The target is a type II toxin-antitoxin system HicA family toxin from Limisphaerales: MPRPHKADDVFRILREHDARFMIFTNRGKGSHRMVFHPDVQGQRRSFPLPYHRGREIQRGLLKALIRRFDLPANLFD

The starting design is a 90-residue minibinder: GEEEEEEEEKEELREEIFEAEYLLAEYYEVAEDYGDEEFAEEFSELLDEASDIADELEDKDKLDEAKKEFKKVKKEMKKLIKKMYKKIFQ

Here is the predicted structure of the unmutated complex.
């Protein structure tokens, strides 16, 4: 079960797990961050993560990150 | 009292917005997998709008404004989802 994490902690955990993760400010108005990895089973993949300072990321979004990037199920435990 | 009722309404709206953010991120994923950059960008833009509303919701003077803006986001979400699936499954 994922523990609560703020967005910046999520980014740190992702990059500690795999240094190829890149985090971009989205084009335009830019409240979210684009999480990018160049090689998930041979494909580049992106996921838009809402960015709210001072708020923890919803557990459903953490699970979605795990699914999208084929990450260990316990990465955010 | 009125203060407690307003905080409950604010919390309910916040939950709706976060649910919308989750769905928009998943629809972004669908659009990216389908290979249609235009849909992915549109879902990303709606996600930004929802996120901005959530940030502004913390101001009590803006609860009614946030409700109005989020209603627009929900309408655009529905239209965009229908449009994408019509194109995918036509």

The target's site has a nonpolar middle, including Met34, Phe47, Pro48, Pro50 and Leu61, bordered by polar residues and the positively charged Arg55, Arg67 and Arg68. The binder meets it with two helices rich in acidic side chains.

All structures here, and all changes in binding, are computed estimates rather than measurements. Each trial makes one binder mutation in the parent, the best design so far.

## Trial 1: Glu32

Before p.Glu32Gln goes on the order sheet, does it hurt binding? Yes, predicted binding suffers. On helix 1, Glu32 hydrogen-bonds to target Ser46 and forms a salt bridge with target Arg68. Glutamine keeps the size but drops the charge, and the variant has no reliable placement, suggesting that the charge matters.

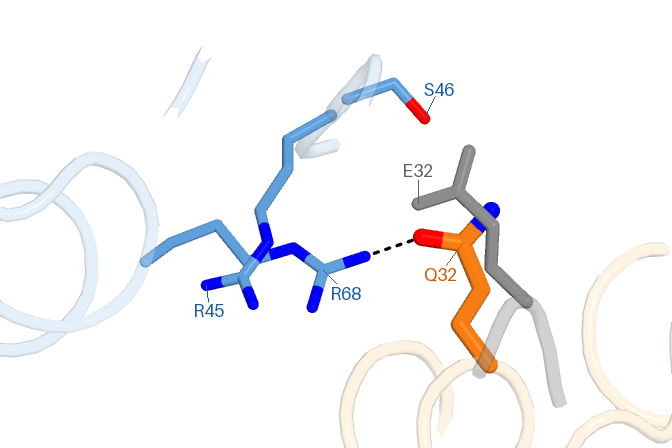
p.Glu32Gln, with the old side chain gray, the new one orange, and target Arg45, Ser46 and Arg68 blue. In every panel, a dashed line is a polar contact in that particular model; the text follows the consensus of the predictions, so the two can differ.

## Trial 2: Glu21

Does p.Glu21Phe weaken binding? Yes, it is predicted to. Glu21, on helix 1, lies against target Pro50 and hydrogen-bonds to target His52. Phenylalanine cannot make that bond and may be too bulky, though the variant's position is uncertain.

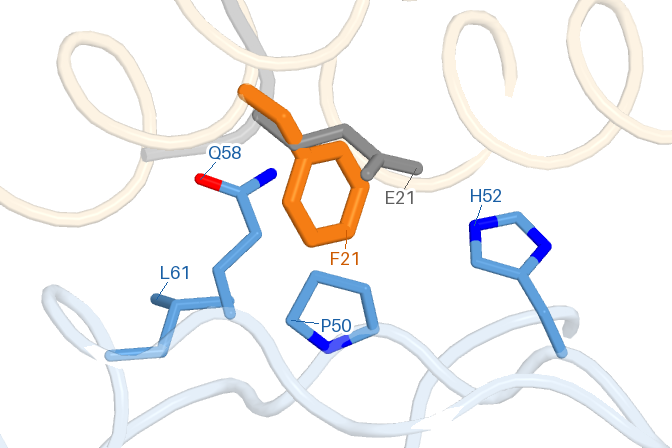
p.Glu21Phe, overlaid on the parent's pose, with target Pro50, His52, Gln58 and Leu61.

## Trial 3: Phe18

How does p.Phe18Asn compare with the parent? It is predicted to do far better, and becomes the new parent. On helix 1, Phe18 rests against target His52 and Arg55, with a backbone hydrogen bond to target Gln58. Asn18 simply leans on Gln58. Binder Glu21 trades target Pro50 and His52 for Leu61 and a salt bridge with Arg55, so removing the ring may let neighbours settle more favorably.

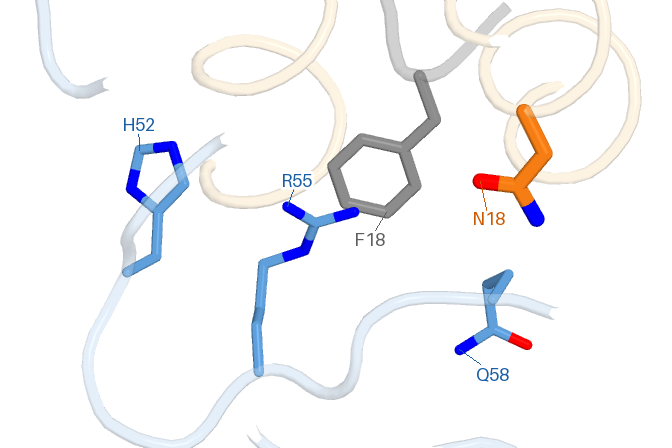
p.Phe18Asn with target His52, Arg55 and Gln58.

## Trial 4: Tyr28

Would ordering p.Tyr28Asp mean a weaker binder? Yes, modelled binding suffers badly. Tyr28, on helix 1, covers target Met34 and Pro48 and hydrogen-bonds to target Ser46. No convincing complex emerges with aspartate, probably because a short, charged group cannot cover that nonpolar patch.

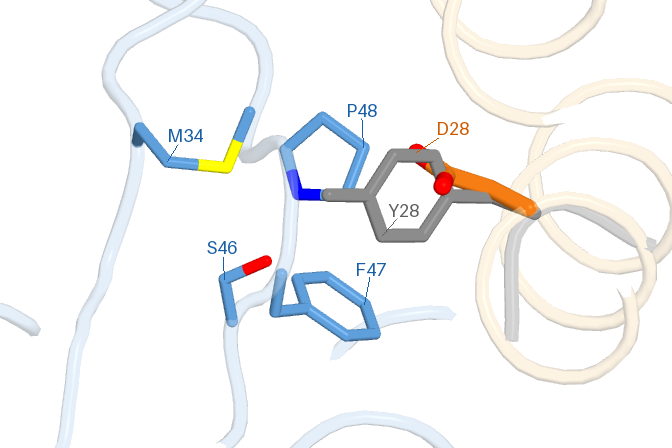
p.Tyr28Asp, overlaid on the parent's pose, with target Met34, Ser46, Phe47 and Pro48.

## Trial 5: Glu21

Does p.Glu21Asp weaken binding? Yes, the predicted loss is large. Glu21 reaches target Arg55 and Leu61, whereas Asp21 meets only target Pro50, and binder Tyr28 loses its hydrogen bond to target Ser46. The charge is unchanged, so reach seems to matter.

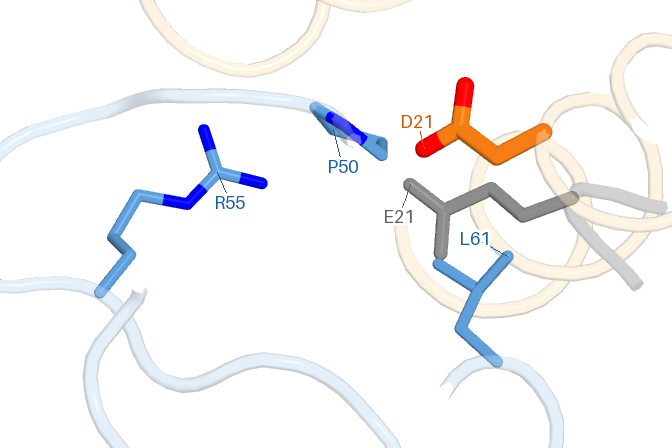
p.Glu21Asp with target Pro50, Arg55 and Leu61.

## Trial 6: Leu47

How does p.Leu47Tyr fare against the parent? It is expected to fall far short. Leu47, on helix 2, fits against target Pro48 and Pro50. The variant cannot be placed with confidence, perhaps because tyrosine overfills this space.

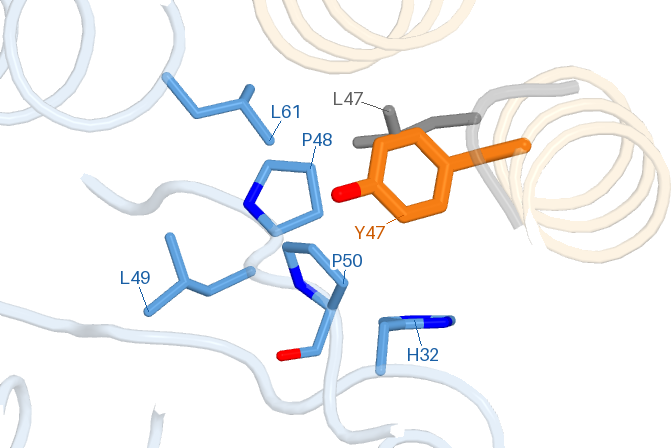
p.Leu47Tyr with target His32, Pro48, Leu49, Pro50 and Leu61.

## Trial 7: Glu29

Before p.Glu29Leu is ordered, does it hurt binding? Yes, computed binding drops sharply. Glu29, on helix 1, forms a salt bridge with target Arg67 and lies along target Arg68. Leucine offers these arginines no opposite charge, which may explain why the complex becomes uncertain.

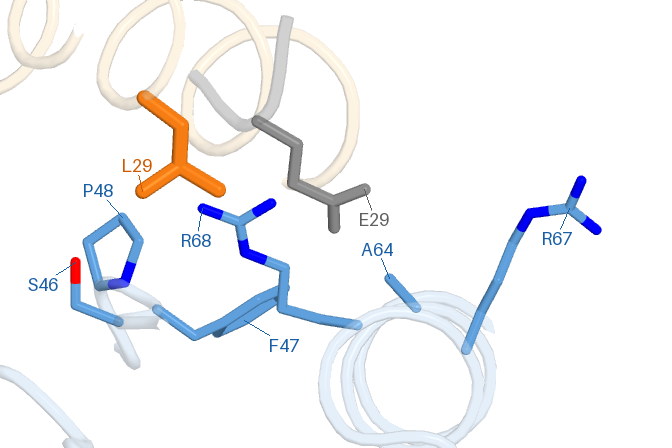
p.Glu29Leu with target Phe47, Ala64, Arg67 and Arg68.

## Trial 8: Tyr28

Does p.Tyr28Ser weaken binding? Yes, greatly, in the prediction. Serine keeps a hydroxyl but yields no dependable binding arrangement. It is probably too short to replace tyrosine against target Met34, Pro48 and Ser46.

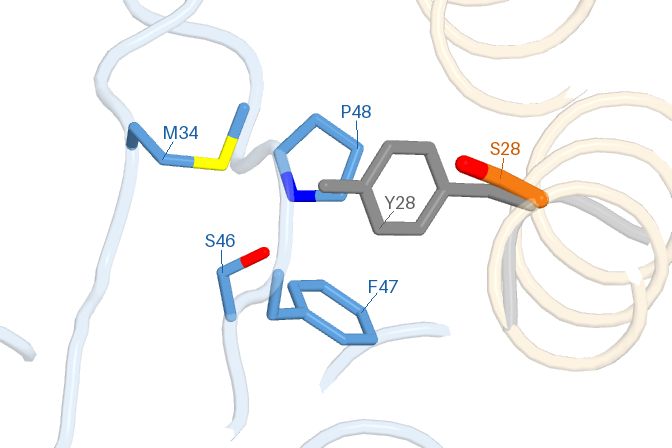
p.Tyr28Ser, overlaid on the parent's pose, with target Met34, Ser46, Phe47 and Pro48.

## Trial 9: Ala54

How does p.Ala54Asp measure up to the parent? It is predicted to do far worse. Ala54, on helix 2, only grazes target Arg55, and the variant has no clear placement. So faint a contact does not explain the loss.

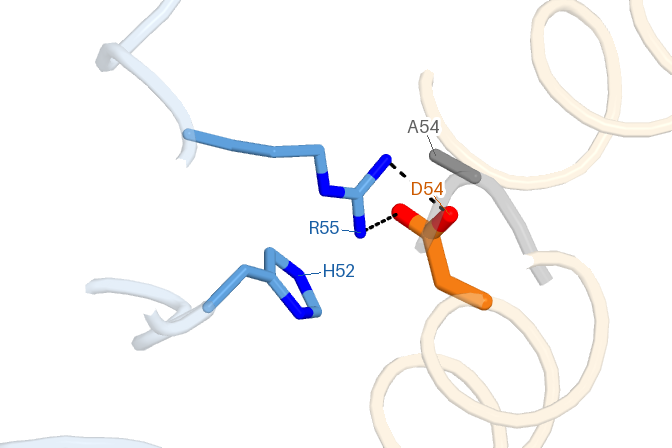
p.Ala54Asp with target His52 and Arg55.

## Trial 10: Glu58

Before p.Glu58Asp goes on the order sheet, does it hurt binding? No, it is predicted to help, and is carried forward. Glu58, on helix 2, has no lasting target contact in the parent. Asp58 forms a salt bridge with target Arg55, while binder Glu21 gives up its own. The shorter side chain may position the charge better.

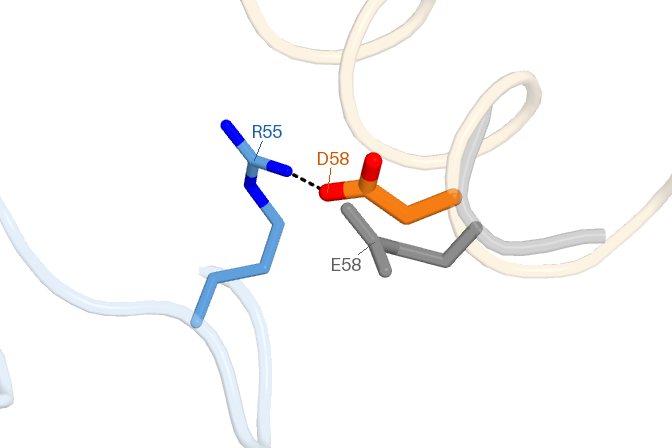
p.Glu58Asp with target Arg55.

## Trial 11: Tyr28

Does p.Tyr28Glu weaken binding? Yes, modelled binding falls steeply, and the binder's position becomes doubtful. Although longer than aspartate, glutamate still seems a poor substitute for a ring over target Met34 and Pro48.

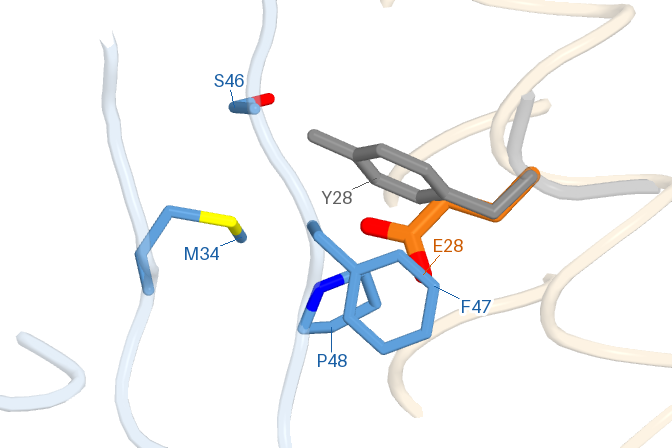
p.Tyr28Glu, overlaid on the parent's pose, with target Met34, Ser46, Phe47 and Pro48.

## Trial 12: Ser44

How does p.Ser44Asp compare with the parent? It is expected to underperform by a wide margin. Ser44, on helix 2, touches target Pro48, while Asp44 instead hydrogen-bonds to target Asn26 and His32. Binder Glu21, Tyr28 and Leu47 lose contacts with target Leu61, Ser46 and Pro50, respectively. The new bonds apparently cost more elsewhere than they return.

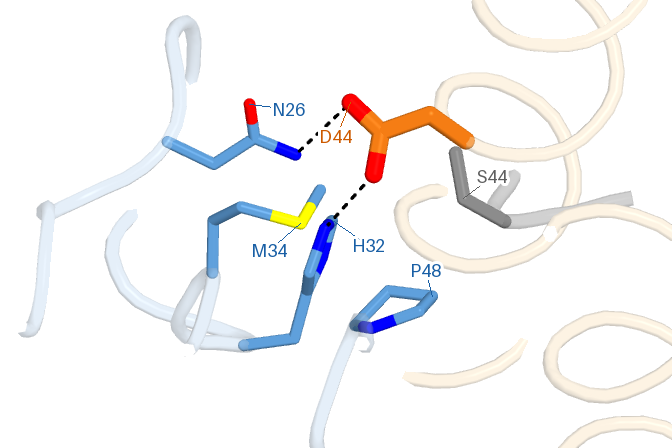
p.Ser44Asp with target Asn26, His32, Met34 and Pro48.

## Trial 13: Tyr28

Would ordering p.Tyr28Arg mean a weaker binder? Yes, predicted binding suffers heavily, with no trustworthy complex. Arginine is long, but a flexible, charged chain probably cannot match tyrosine's flat face on target Met34 and Pro48.

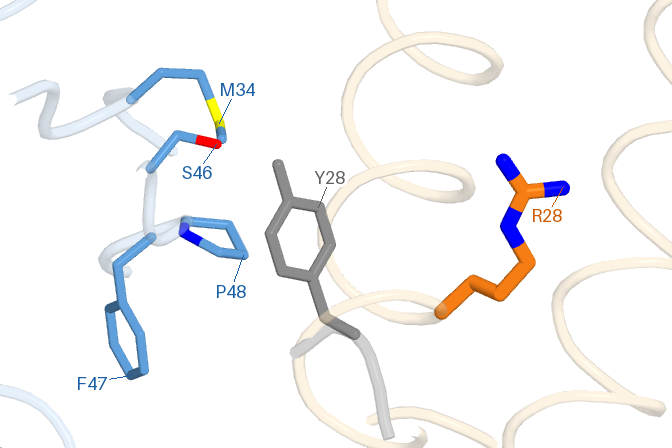
p.Tyr28Arg with target Met34, Ser46, Phe47 and Pro48.

## Trial 14: Ser51

Does p.Ser51Pro weaken binding? Yes, the computed loss is large. Ser51, on helix 2, sits against target Pro50 and hydrogen-bonds to target His52 through backbone and side chain. Proline removes the hydroxyl and may kink the helix, either of which could explain the variant's uncertain placement.

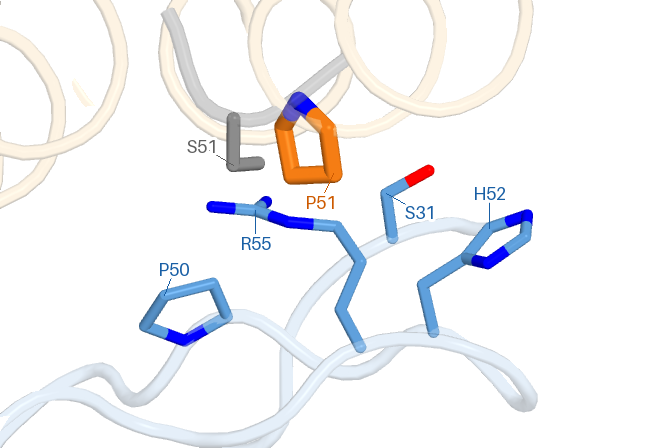
p.Ser51Pro with target Ser31, Pro50, His52 and Arg55.

## Trial 15: Glu26

How does p.Glu26Gln fare against the parent? It is predicted to do much worse. Glu26, on helix 1, forms a salt bridge with target Arg67, which neutral Gln26 merely brushes. Binder Asp55 and Asp58 also lose hold of target Arg55. Lost charge pairing is a likely cause, even though binder Glu21 regains its bridge to Arg55.

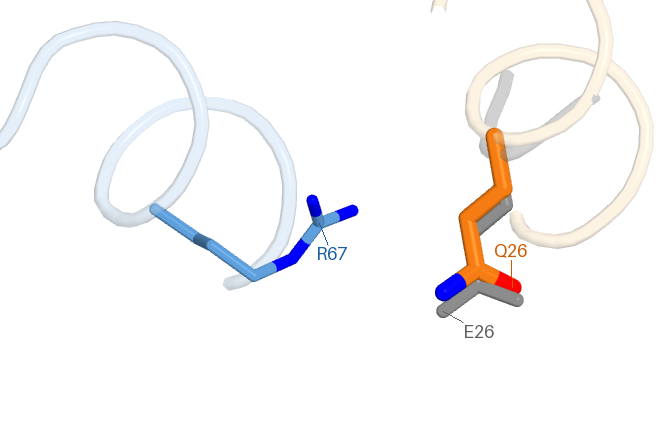
p.Glu26Gln with target Arg67.

## Trial 16: Tyr22

Before p.Tyr22Leu is ordered, does it hurt binding? No, predicted binding improves greatly, and this variant becomes the parent. Tyr22, on helix 1, touches target Gly60 and Ala64 and hydrogen-bonds to target Arg67. Leu22 nestles against target Gly60 and Leu61. Binder Glu21 leaves target Leu61, and binder Glu29 gains contact with target Phe47. A compact nonpolar side chain seems to fit this target helix better.

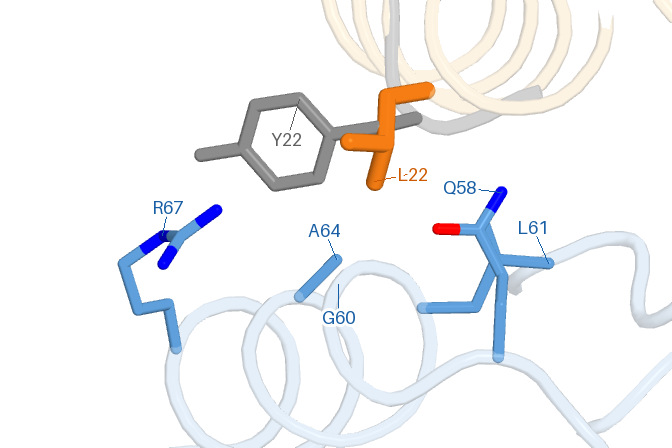
p.Tyr22Leu with target Gly60, Leu61, Ala64 and Arg67.

## Trial 17: Glu21

Does p.Glu21Phe weaken binding in this parent? Yes, it is predicted to, severely. Glu21 now hydrogen-bonds to target Gln58, and phenylalanine again leaves the complex ill-defined. The position appears to need a long polar side chain even as its partners change.

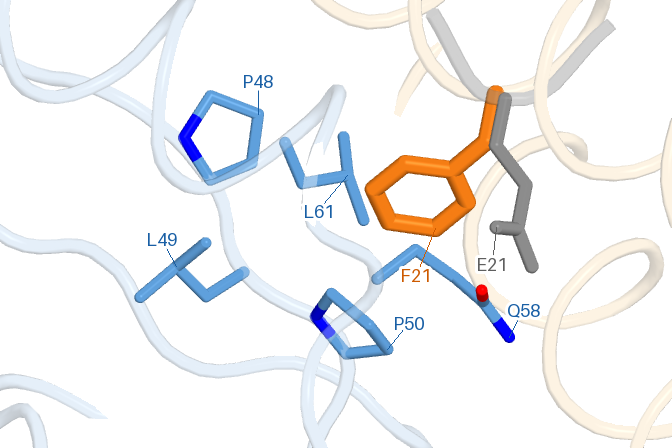
p.Glu21Phe with target Pro48, Pro50, Gln58 and Leu61.

## What the target wants

The best design carries p.Phe18Asn, p.Tyr22Leu and p.Glu58Asp, and is predicted to bind far better than the start, with a confidently modelled interface: GEEEEEEEEKEELREEINEAELLLAEYYEVAEDYGDEEFAEEFSELLDEASDIADELDDKDKLDEAKKEFKKVKKEMKKLIKKMYKKIFQ

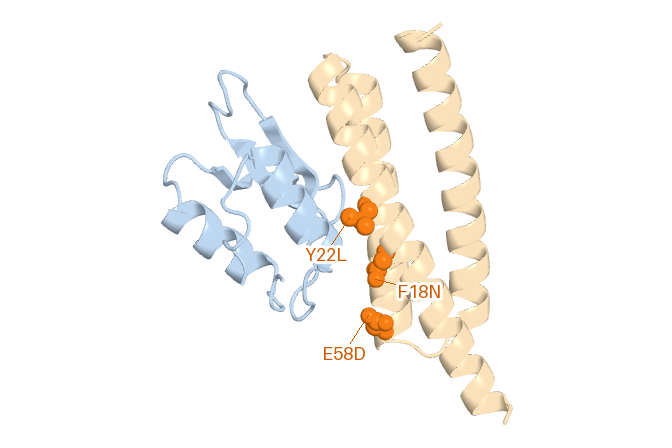
The final complex, with the target pale blue, the binder pale orange and the changed side chains as orange spheres.

In the middle of the site, the predictions favor closely fitted packing: binder Tyr28 over target Met34 and Pro48, binder Leu47 against target Pro48 and Pro50, and binder Leu22 against target Gly60 and Leu61. Beside target Gln58, they prefer asparagine to phenylalanine at binder position 18, and the reach of glutamate at 21.

Around the edge, they favor acids facing arginines: binder Glu29 and Glu32 at target Arg68, and the shorter binder Asp58 at target Arg55. Binder Glu26 is also preferred to glutamine, although its salt bridge is absent from the final model. Binder Asp48, Ser51 and Asp52 supply hydrogen bonds around target Ser31, His32 and His52, though of these only Ser51 is tested.

In the binder, the predictions disfavor neutralizing Glu26, Glu29 or Glu32, replacing Tyr28 with small or charged residues, putting rings at 21 or 47, and placing proline at 51. They also disfavor aspartate at 21, 44 or 54: even beside a positively charged site, an acid appears to help only where its position and length fit.